Designing a minibinder against a cyanobacterial nucleoside 2-deoxyribosyltransferase

The binder covers a mostly helical surface of nucleoside 2-deoxyribosyltransferase from Cyanophyceae, where aromatic and other nonpolar side chains lie beside polar groups and short loops. It is a minibinder of 70 residues in three helices.

Target sequence: MSLKVDMDLEKIGHIYLAAPLFTRGEIAFNLELYKYLTEEGYRVFLPQKECEKAKGEDIYKTCLRGLQSSAIVIAILDGADADSGTCWECGYAASRNIPIIAVRTDFRISGDTGGFNAMLYYSAEKVIVNDENVFEAIVRELKLLKIS

Starting design: NPETAEEALAELEAFLEEAREEYGDGSVDPVQLQLVALMREAAATDDPERRQELIEQIRATKDAWRAANQ

Predicted complex (target, then binder):
């Protein structure tokens, strides 16, 4: 894989959680998923936790390094449109052939892609839609993709 | 701060161009820029048929890139 834009960062192989951070519900969901995955033994980069430790302009660099060194992105794409920050992260991952698991937990929006932005849906390696046991479904897909 | 997927991908494209300028032409594979441009157009179009064509081009580009680099 190309390291030309990554400033020679060593690949760590963690999971990058790409998700919106604008509401208490979103923040709580992301923390619950983070805890679940870490209890299952995965190394997880959660931007809301990792960026709290960074200062000033280093917040951006911290998250970019986390994304660049990831083995896989889990993207939470709930809502009428995907969050723009999450879209940036997914676009980067797709352009680097980093696999994406796209997750949608709401059912209210329907269409050809079940409410996903079509570009993100068709770029993802796996898609999970409205699973009652979404955390378990994510782990199942991680095992199928042999992420450890 | 971008508000749409297209705006976010435009920022990503600018980021990659700036990185190439800073670290030299070899620092960013041209296919990365090509892919981001295709994804940006796919995010921007309202035409379902055009969007599908772009998605197929993205897939074909990624497959060709993977084959060339193993």
């Amino acid at each position: 894989m190309s390291l030309k834009v990554d400033m020679d960062l060593e690949k760590i192989g963690h999971i990058y959680l790409a998700a919106p951070l604008f509401t208490r519900g979103e923040i709580a969901f992301n923390l619950e998923l983070y805890k679940y995955l870490t209890e299952e033994g995965y190394r997880v980069f959660l931007p809301q936790k990792e960026c709290e430790k960074a200062k000033g302009e280093d917040i951006y660099k911290t998250c970019l390094r986390g994304l660049q060194s990831s083995a896989i992105v889990i993207a939470i794409l709930d809502g009428a449109d995907a969050d723009s920050g999450t879209c940036w992260e997914c676009g980067y991952a797709a352009s680097r052939n980093i696999p994406i698991i796209a997750v949608r937990t709401d059912f209210r929006i329907s269409g050809d892609t079940g409410g996903f932005n079509a570009m993100l849906y068709y770029s993802a390696e796996k898609v999970i839609v409205n699973d009652e046991n979404v955390f378990e479904a994510i782990v199942r897909e991680l095992k199928l993709l042999k992420i450890s | 701060n971008p508000e749409t997927a297209e705006e976010a991908l435009a920022e990503l494209e600018a980021f990659l161009e700036e990185a190439r300028e800073e670290y030299g032409d070899g620092s960013v594979d041209p296919v990365q820029l090509q892919l981001v441009a295709l994804m940006r157009e796919a995010a921007a179009t309202d035409d379902p048929e055009r969007r599908q064509e772009l998605i197929e081009q993205i897939r074909a580009t990624k497959d060709a890139w993977r084959a060339a680099n193993q």

All structures here are predictions, and every binding outcome is computed from them rather than measured. Replacements always refer to the binder, and each variant is built on and compared with the working design, the best so far.

The first variant combines S27L and K62F. The binder's loop residue S27 grazes target K4, while K62 in helix 3 brushes target A94, N97 and S123. Computed binding goes down. The complex cannot be modelled with confidence, and the two effects cannot be separated.

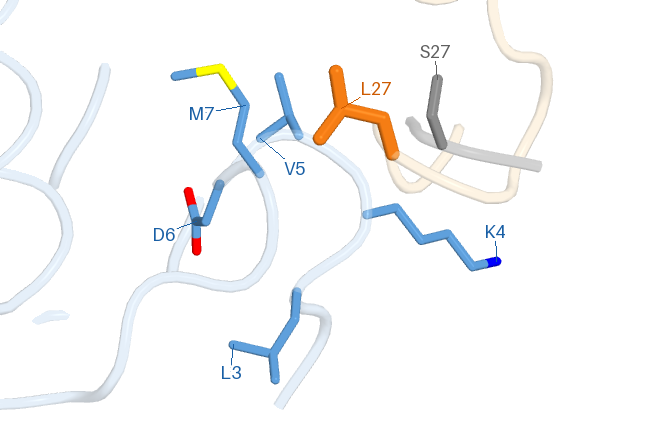
S27L, overlaid on the earlier pose near target L3 to M7, with the old side chain gray, the new one orange and the target blue. Each close-up shows one of several predicted models, with close polar atoms joined by dashes; the discussion ignores those that don't recur across predictions.

K62Q alone replaces that same lightly touching lysine. Computed binding goes up, and this becomes the working design. Glutamine hydrogen-bonds to the backbone of target A94, and binder Q32 and M39 gain contacts with target S95. A neutral amide probably suits the exposed backbone here.

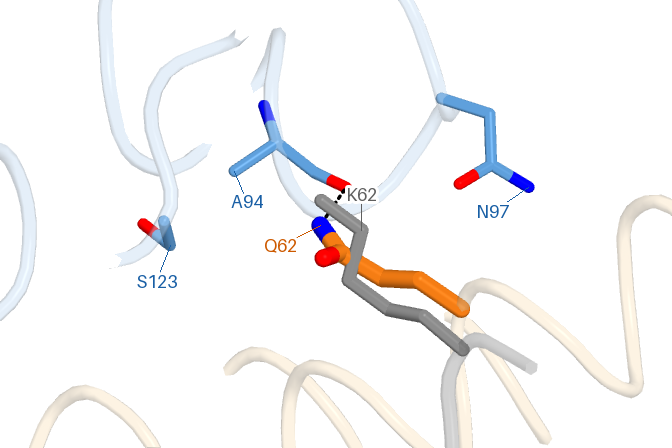
K62Q beside target A94, N97 and S123.

Next come A19E, S27L and W65L together. Binder A19 in helix 1 and S27 have no steady contacts, while W65 in helix 3 rests against target S95 and R96. Computed binding rises, and all three are carried forward. E19 forms a salt bridge with target R96, L27 grazes that arginine, and L65 lies against target S95 and N97. Binder Q32 and Q62 now bond to the backbones of target S95 and S123, respectively. Charge pairing and a closer fit may both contribute.

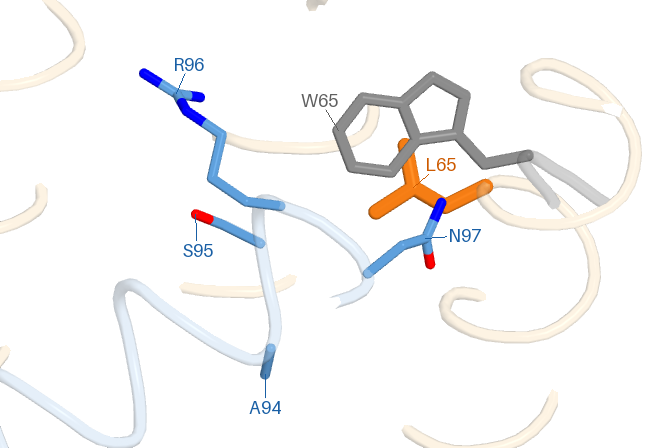
W65L beside target A94 to N97.

Q62H replaces the glutamine that bonds to the backbone of target S123. This lowers computed binding. Histidine only skims target A94, N97 and S123, suggesting that its stiffer ring cannot place a hydrogen-bond donor as well.

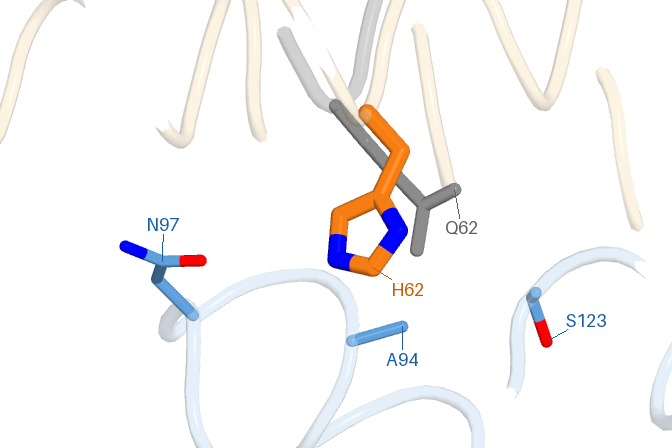
Q62H beside target A94, N97 and S123.

L65W restores tryptophan where leucine meets target S95 and N97. Computed binding falls sharply. The ring also reaches target R96, but binder E19 loses its salt bridge to that residue, Q62 loses its backbone bond, and L35 leaves target A94. The extra bulk seems to disturb neighbouring contacts.

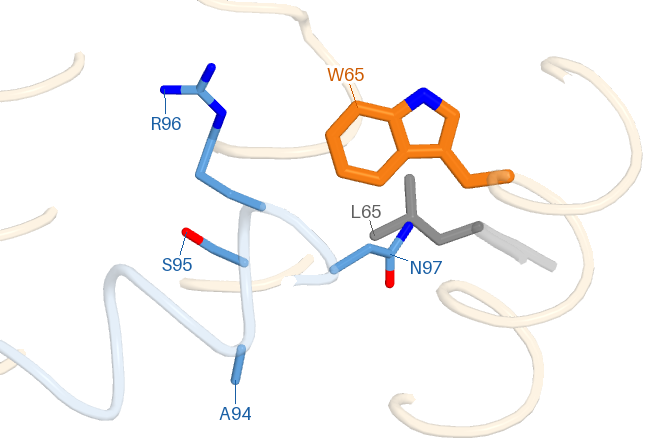
L65W beside target A94 to N97.

V28W enlarges a loop valine that lightly touches target R96. The result is a large drop in computed binding, with no reliable placement of the binder. The loop may lack room for an indole ring, though there are no contacts to confirm it.

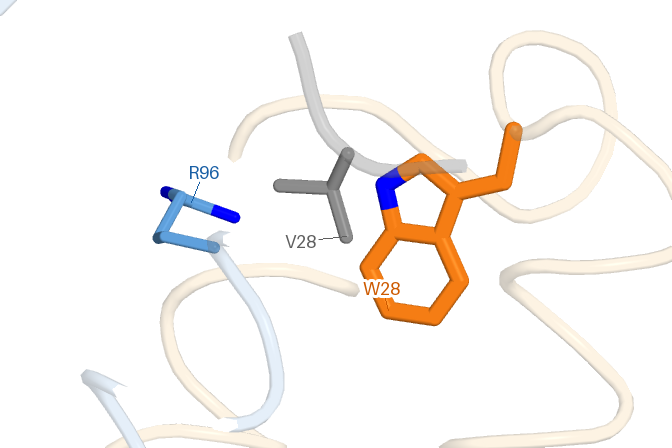
V28W near target R96, overlaid on the earlier pose.

T4L and M39S change a loop threonine that grazes target S84 and a helix 2 methionine lying across target G91, A94 and M119. Computed binding goes far down, and no dependable complex emerges. Serine would plausibly leave this nonpolar patch uncovered, but T4L may share the blame.

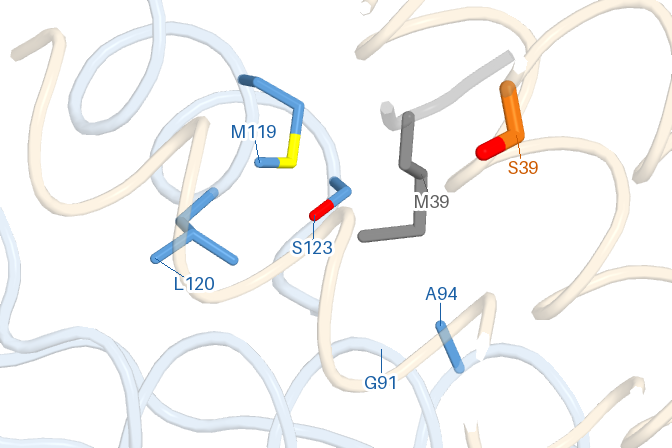
M39S near target G91, A94 and M119, overlaid on the earlier pose.

L12M alters a helix 1 leucine nestled against target W88, G91 and Y92. Computed binding drops steeply. Methionine touches the same residues, while binder R59 stops packing against target Y122. The contacts hardly explain so large a loss, though leucine's shape may fit better than a flexible chain.

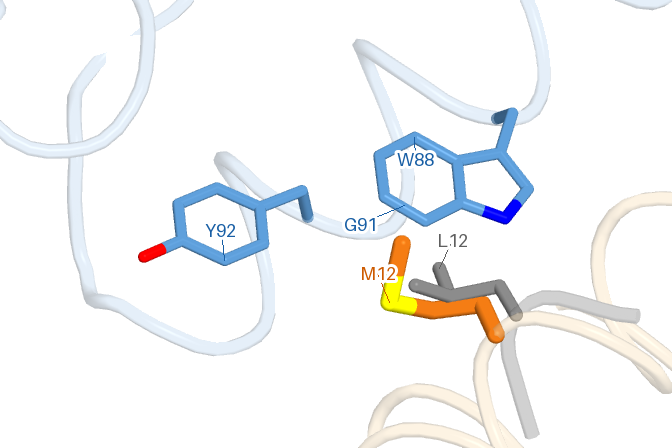
L12M against target W88, G91 and Y92.

Q62R puts arginine where glutamine bonds to the backbone of target S123. Here computed binding declines. The bond survives, while binder A5 loses contact with target F116. Donating a hydrogen bond is apparently not enough, and length or charge may also matter.

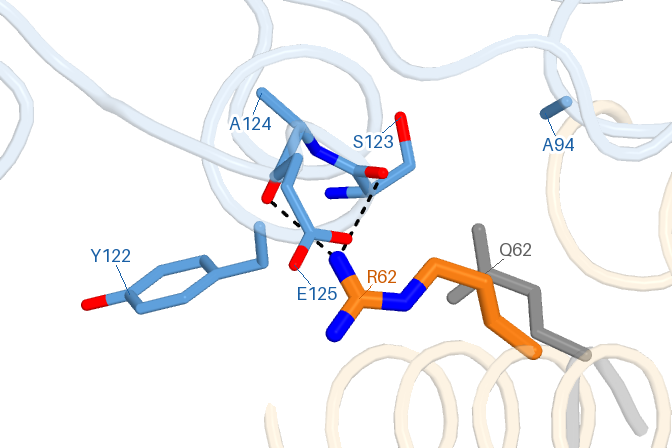
Q62R near target A94 and Y122 to E125.

T4R is paired with Q32L. Binder T4 brushes target S84, and Q32 in helix 2 rests on target S95 and bonds to its backbone. Computed binding goes down heavily, leaving the binder's position uncertain. Leucine's side chain cannot make that bond, a likely cause that this pair does not isolate.

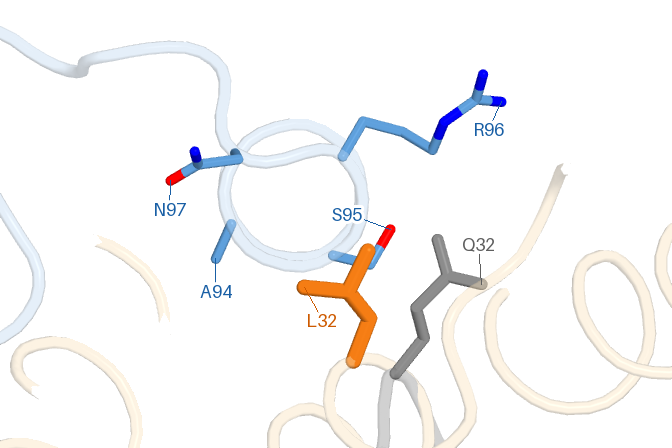
Q32L near target A94 to N97.

N1S and R51T change the binder's first residue, which has no steady contact, and a helix 3 arginine that touches target G115 and bonds to the backbone of target T113. Computed binding goes up, and both join the working design. Neither new residue keeps a steady hold on the target, so the contacts leave the gain unexplained.

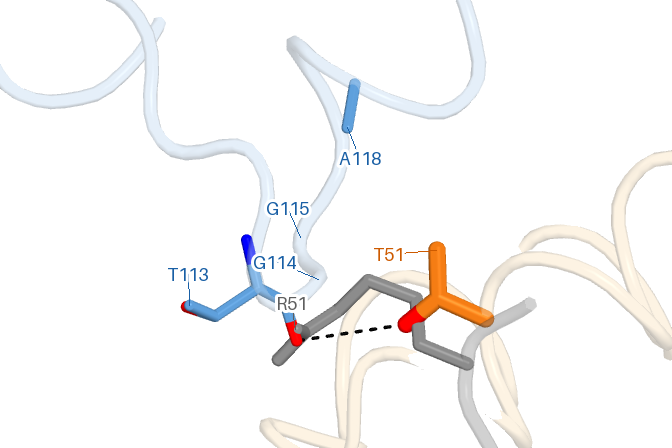
R51T near target T113, G114, G115 and A118.

Q32F and M39G replace the glutamine bonded to the backbone of target S95 and the methionine covering target G91, A94 and M119. Computed binding falls a long way, and the complex has no trustworthy model. Phenylalanine cannot reproduce the amide's bond and glycine has no side chain to fill the patch, so either could account for the loss.

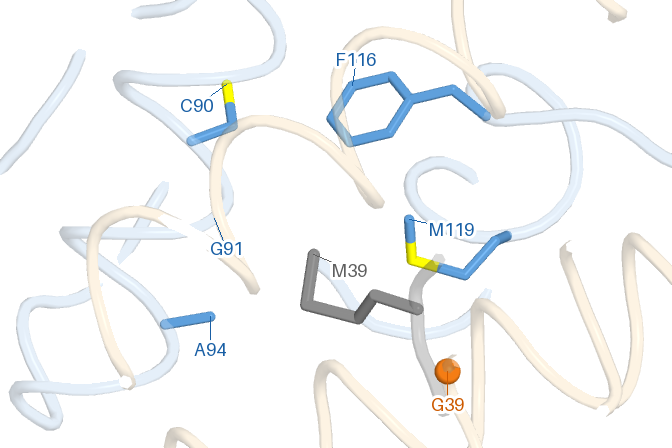
M39G near target G91, A94, F116 and M119, overlaid on the earlier pose.

Another variant carries L9M, F15L and D47G. In helix 1, L9 touches target F116 and F15 meets target L64 and W88, while the binder's loop residue D47 has no steady partner. Computed binding stays about level, and the working design is unchanged. M9 extends to target C87, W88 and G91, L15 shifts to target L3, and G47 grazes target T113. Binder E19 and Y23 also pick up target K4. These gains may offset the lost aromatic packing.

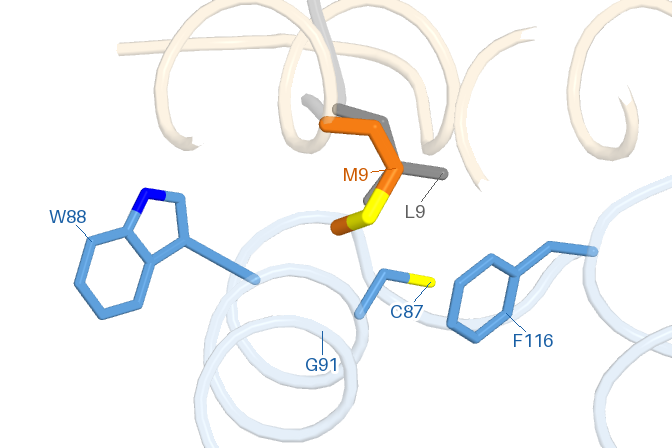
L9M among target C87, W88, G91 and F116.

E3Y, G26F and M39W each introduce an aromatic ring. In the binder's loops, E3 skims target S84 and G26 has no lasting contact, while M39 in helix 2 covers target G91, A94 and M119. Computed binding plunges, and the predicted arrangement is unreliable. Tryptophan may overfill the methionine's site, although the loop replacements could also be responsible.

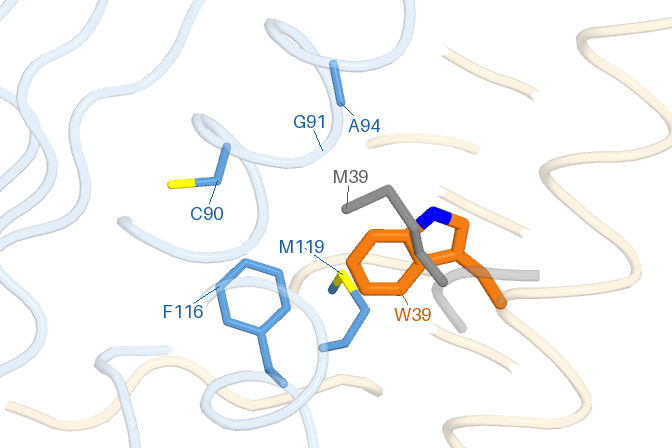
M39W near target G91, A94, F116 and M119, overlaid on the earlier pose.

E11R and I58E change a helix 1 glutamate that brushes target W88 and a helix 3 isoleucine resting on target M119. Computed binding goes down sharply. R11 still only grazes the tryptophan, and E58 lies against target M119 and S123. Binder M39 loses target A94 and M119, and binder P2 loses its backbone bond to target S84. A charge beside the nonpolar patch probably unsettles the packing, though E11R cannot be ruled out.

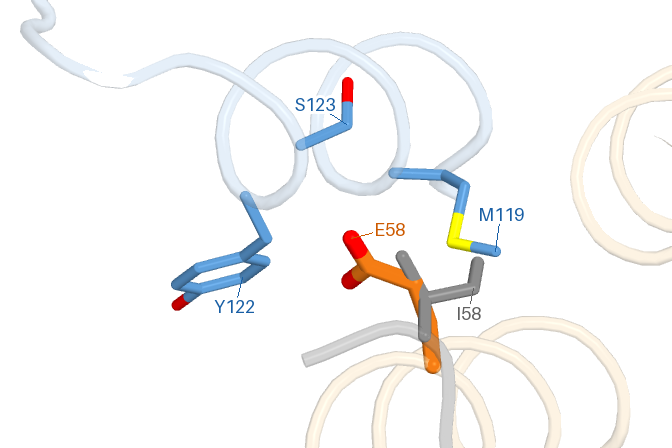
I58E beside target M119, Y122 and S123.

L12T puts a smaller, polar residue where leucine meets target W88, G91 and Y92. A large fall in computed binding follows. Threonine keeps all three neighbours and adds a hydrogen bond to target W88. Taken with L12M, this suggests that the site depends on leucine's particular size and nonpolar shape, for which a new bond does not compensate.

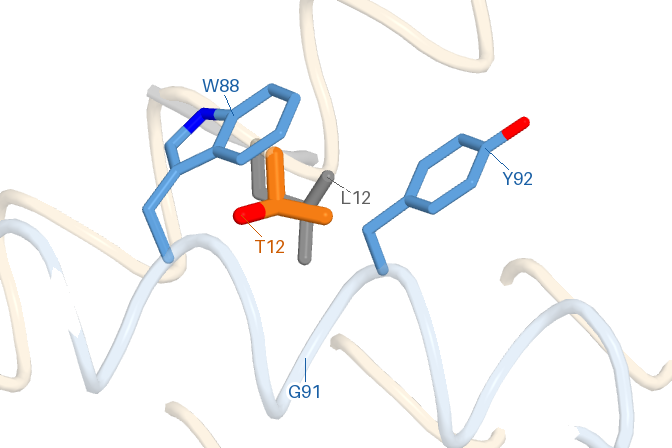
L12T against target W88, G91 and Y92.

Q62K and L65W bring back two starting residues. In the working design, Q62 now only skims target S123, and L65 lies against target S95 and N97. Computed binding is much lower. K62 grazes target Y122 and S123, and W65 rests on target S95 and R96, while binder L9 and L35 lose target F116 and A94, respectively. L65W gives a large drop by itself in an earlier variant, so its bulk is a likely contributor.

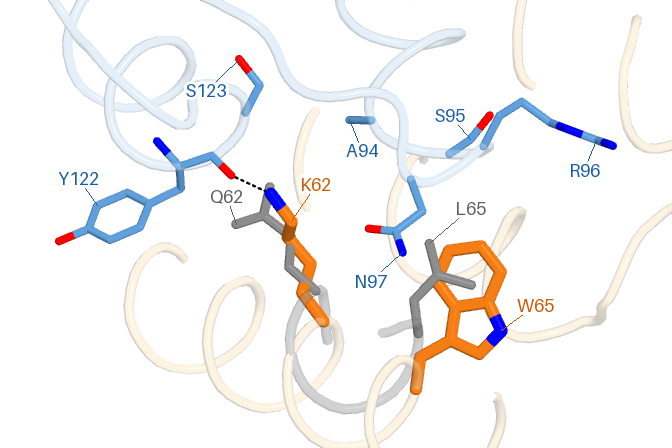
L65W and Q62K near target A94 to N97, Y122 and S123.

The best design overall carries N1S, A19E, S27L, R51T, K62Q and W65L. Its computed binding is far above that of the starting design, and its interface is predicted with confidence.

Final design: SPETAEEALAELEAFLEEEREEYGDGLVDPVQLQLVALMREAAATDDPERTQELIEQIRATQDALRAANQ

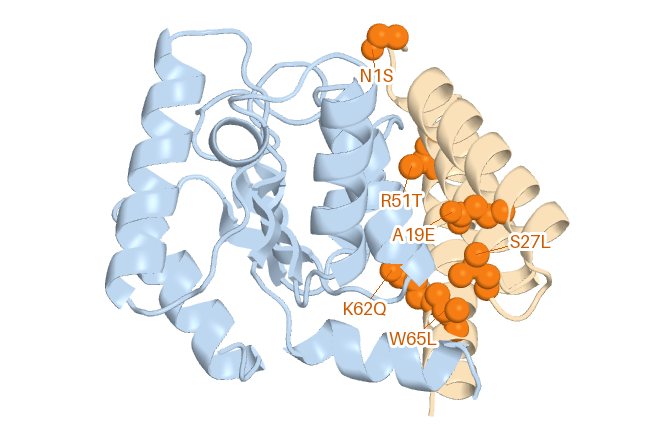
The final complex, with the target pale blue, the binder pale orange and the side chains that differ from the start as orange spheres.

The predictions favor a closely fitted nonpolar centre on this target. Binder position 12 prefers leucine against target W88, G91 and Y92, over either methionine or threonine. Binder M39 covers target G91, A94 and M119, and binder A42, I55 and I58 also surround that target methionine. Every variant that shrinks or enlarges M39, or puts a charge at position 58, has far lower computed binding, although each includes other replacements. Binder positions 9 and 15 tolerate at least one joint exchange for other nonpolar residues.

At the polar edge, the predictions favor glutamine at binder position 62 over lysine, arginine or histidine, and leucine at 65 over tryptophan. They also support keeping binder Q32, which bonds to the backbone of target S95, though it is never changed alone. Binder R59 and R66 add a bond to the backbone of target Y122 and a salt bridge to target E125, both untested by replacement. The things to avoid are tryptophan at binder positions 28 and 65, near target R96, and polar or charged side chains in the nonpolar centre.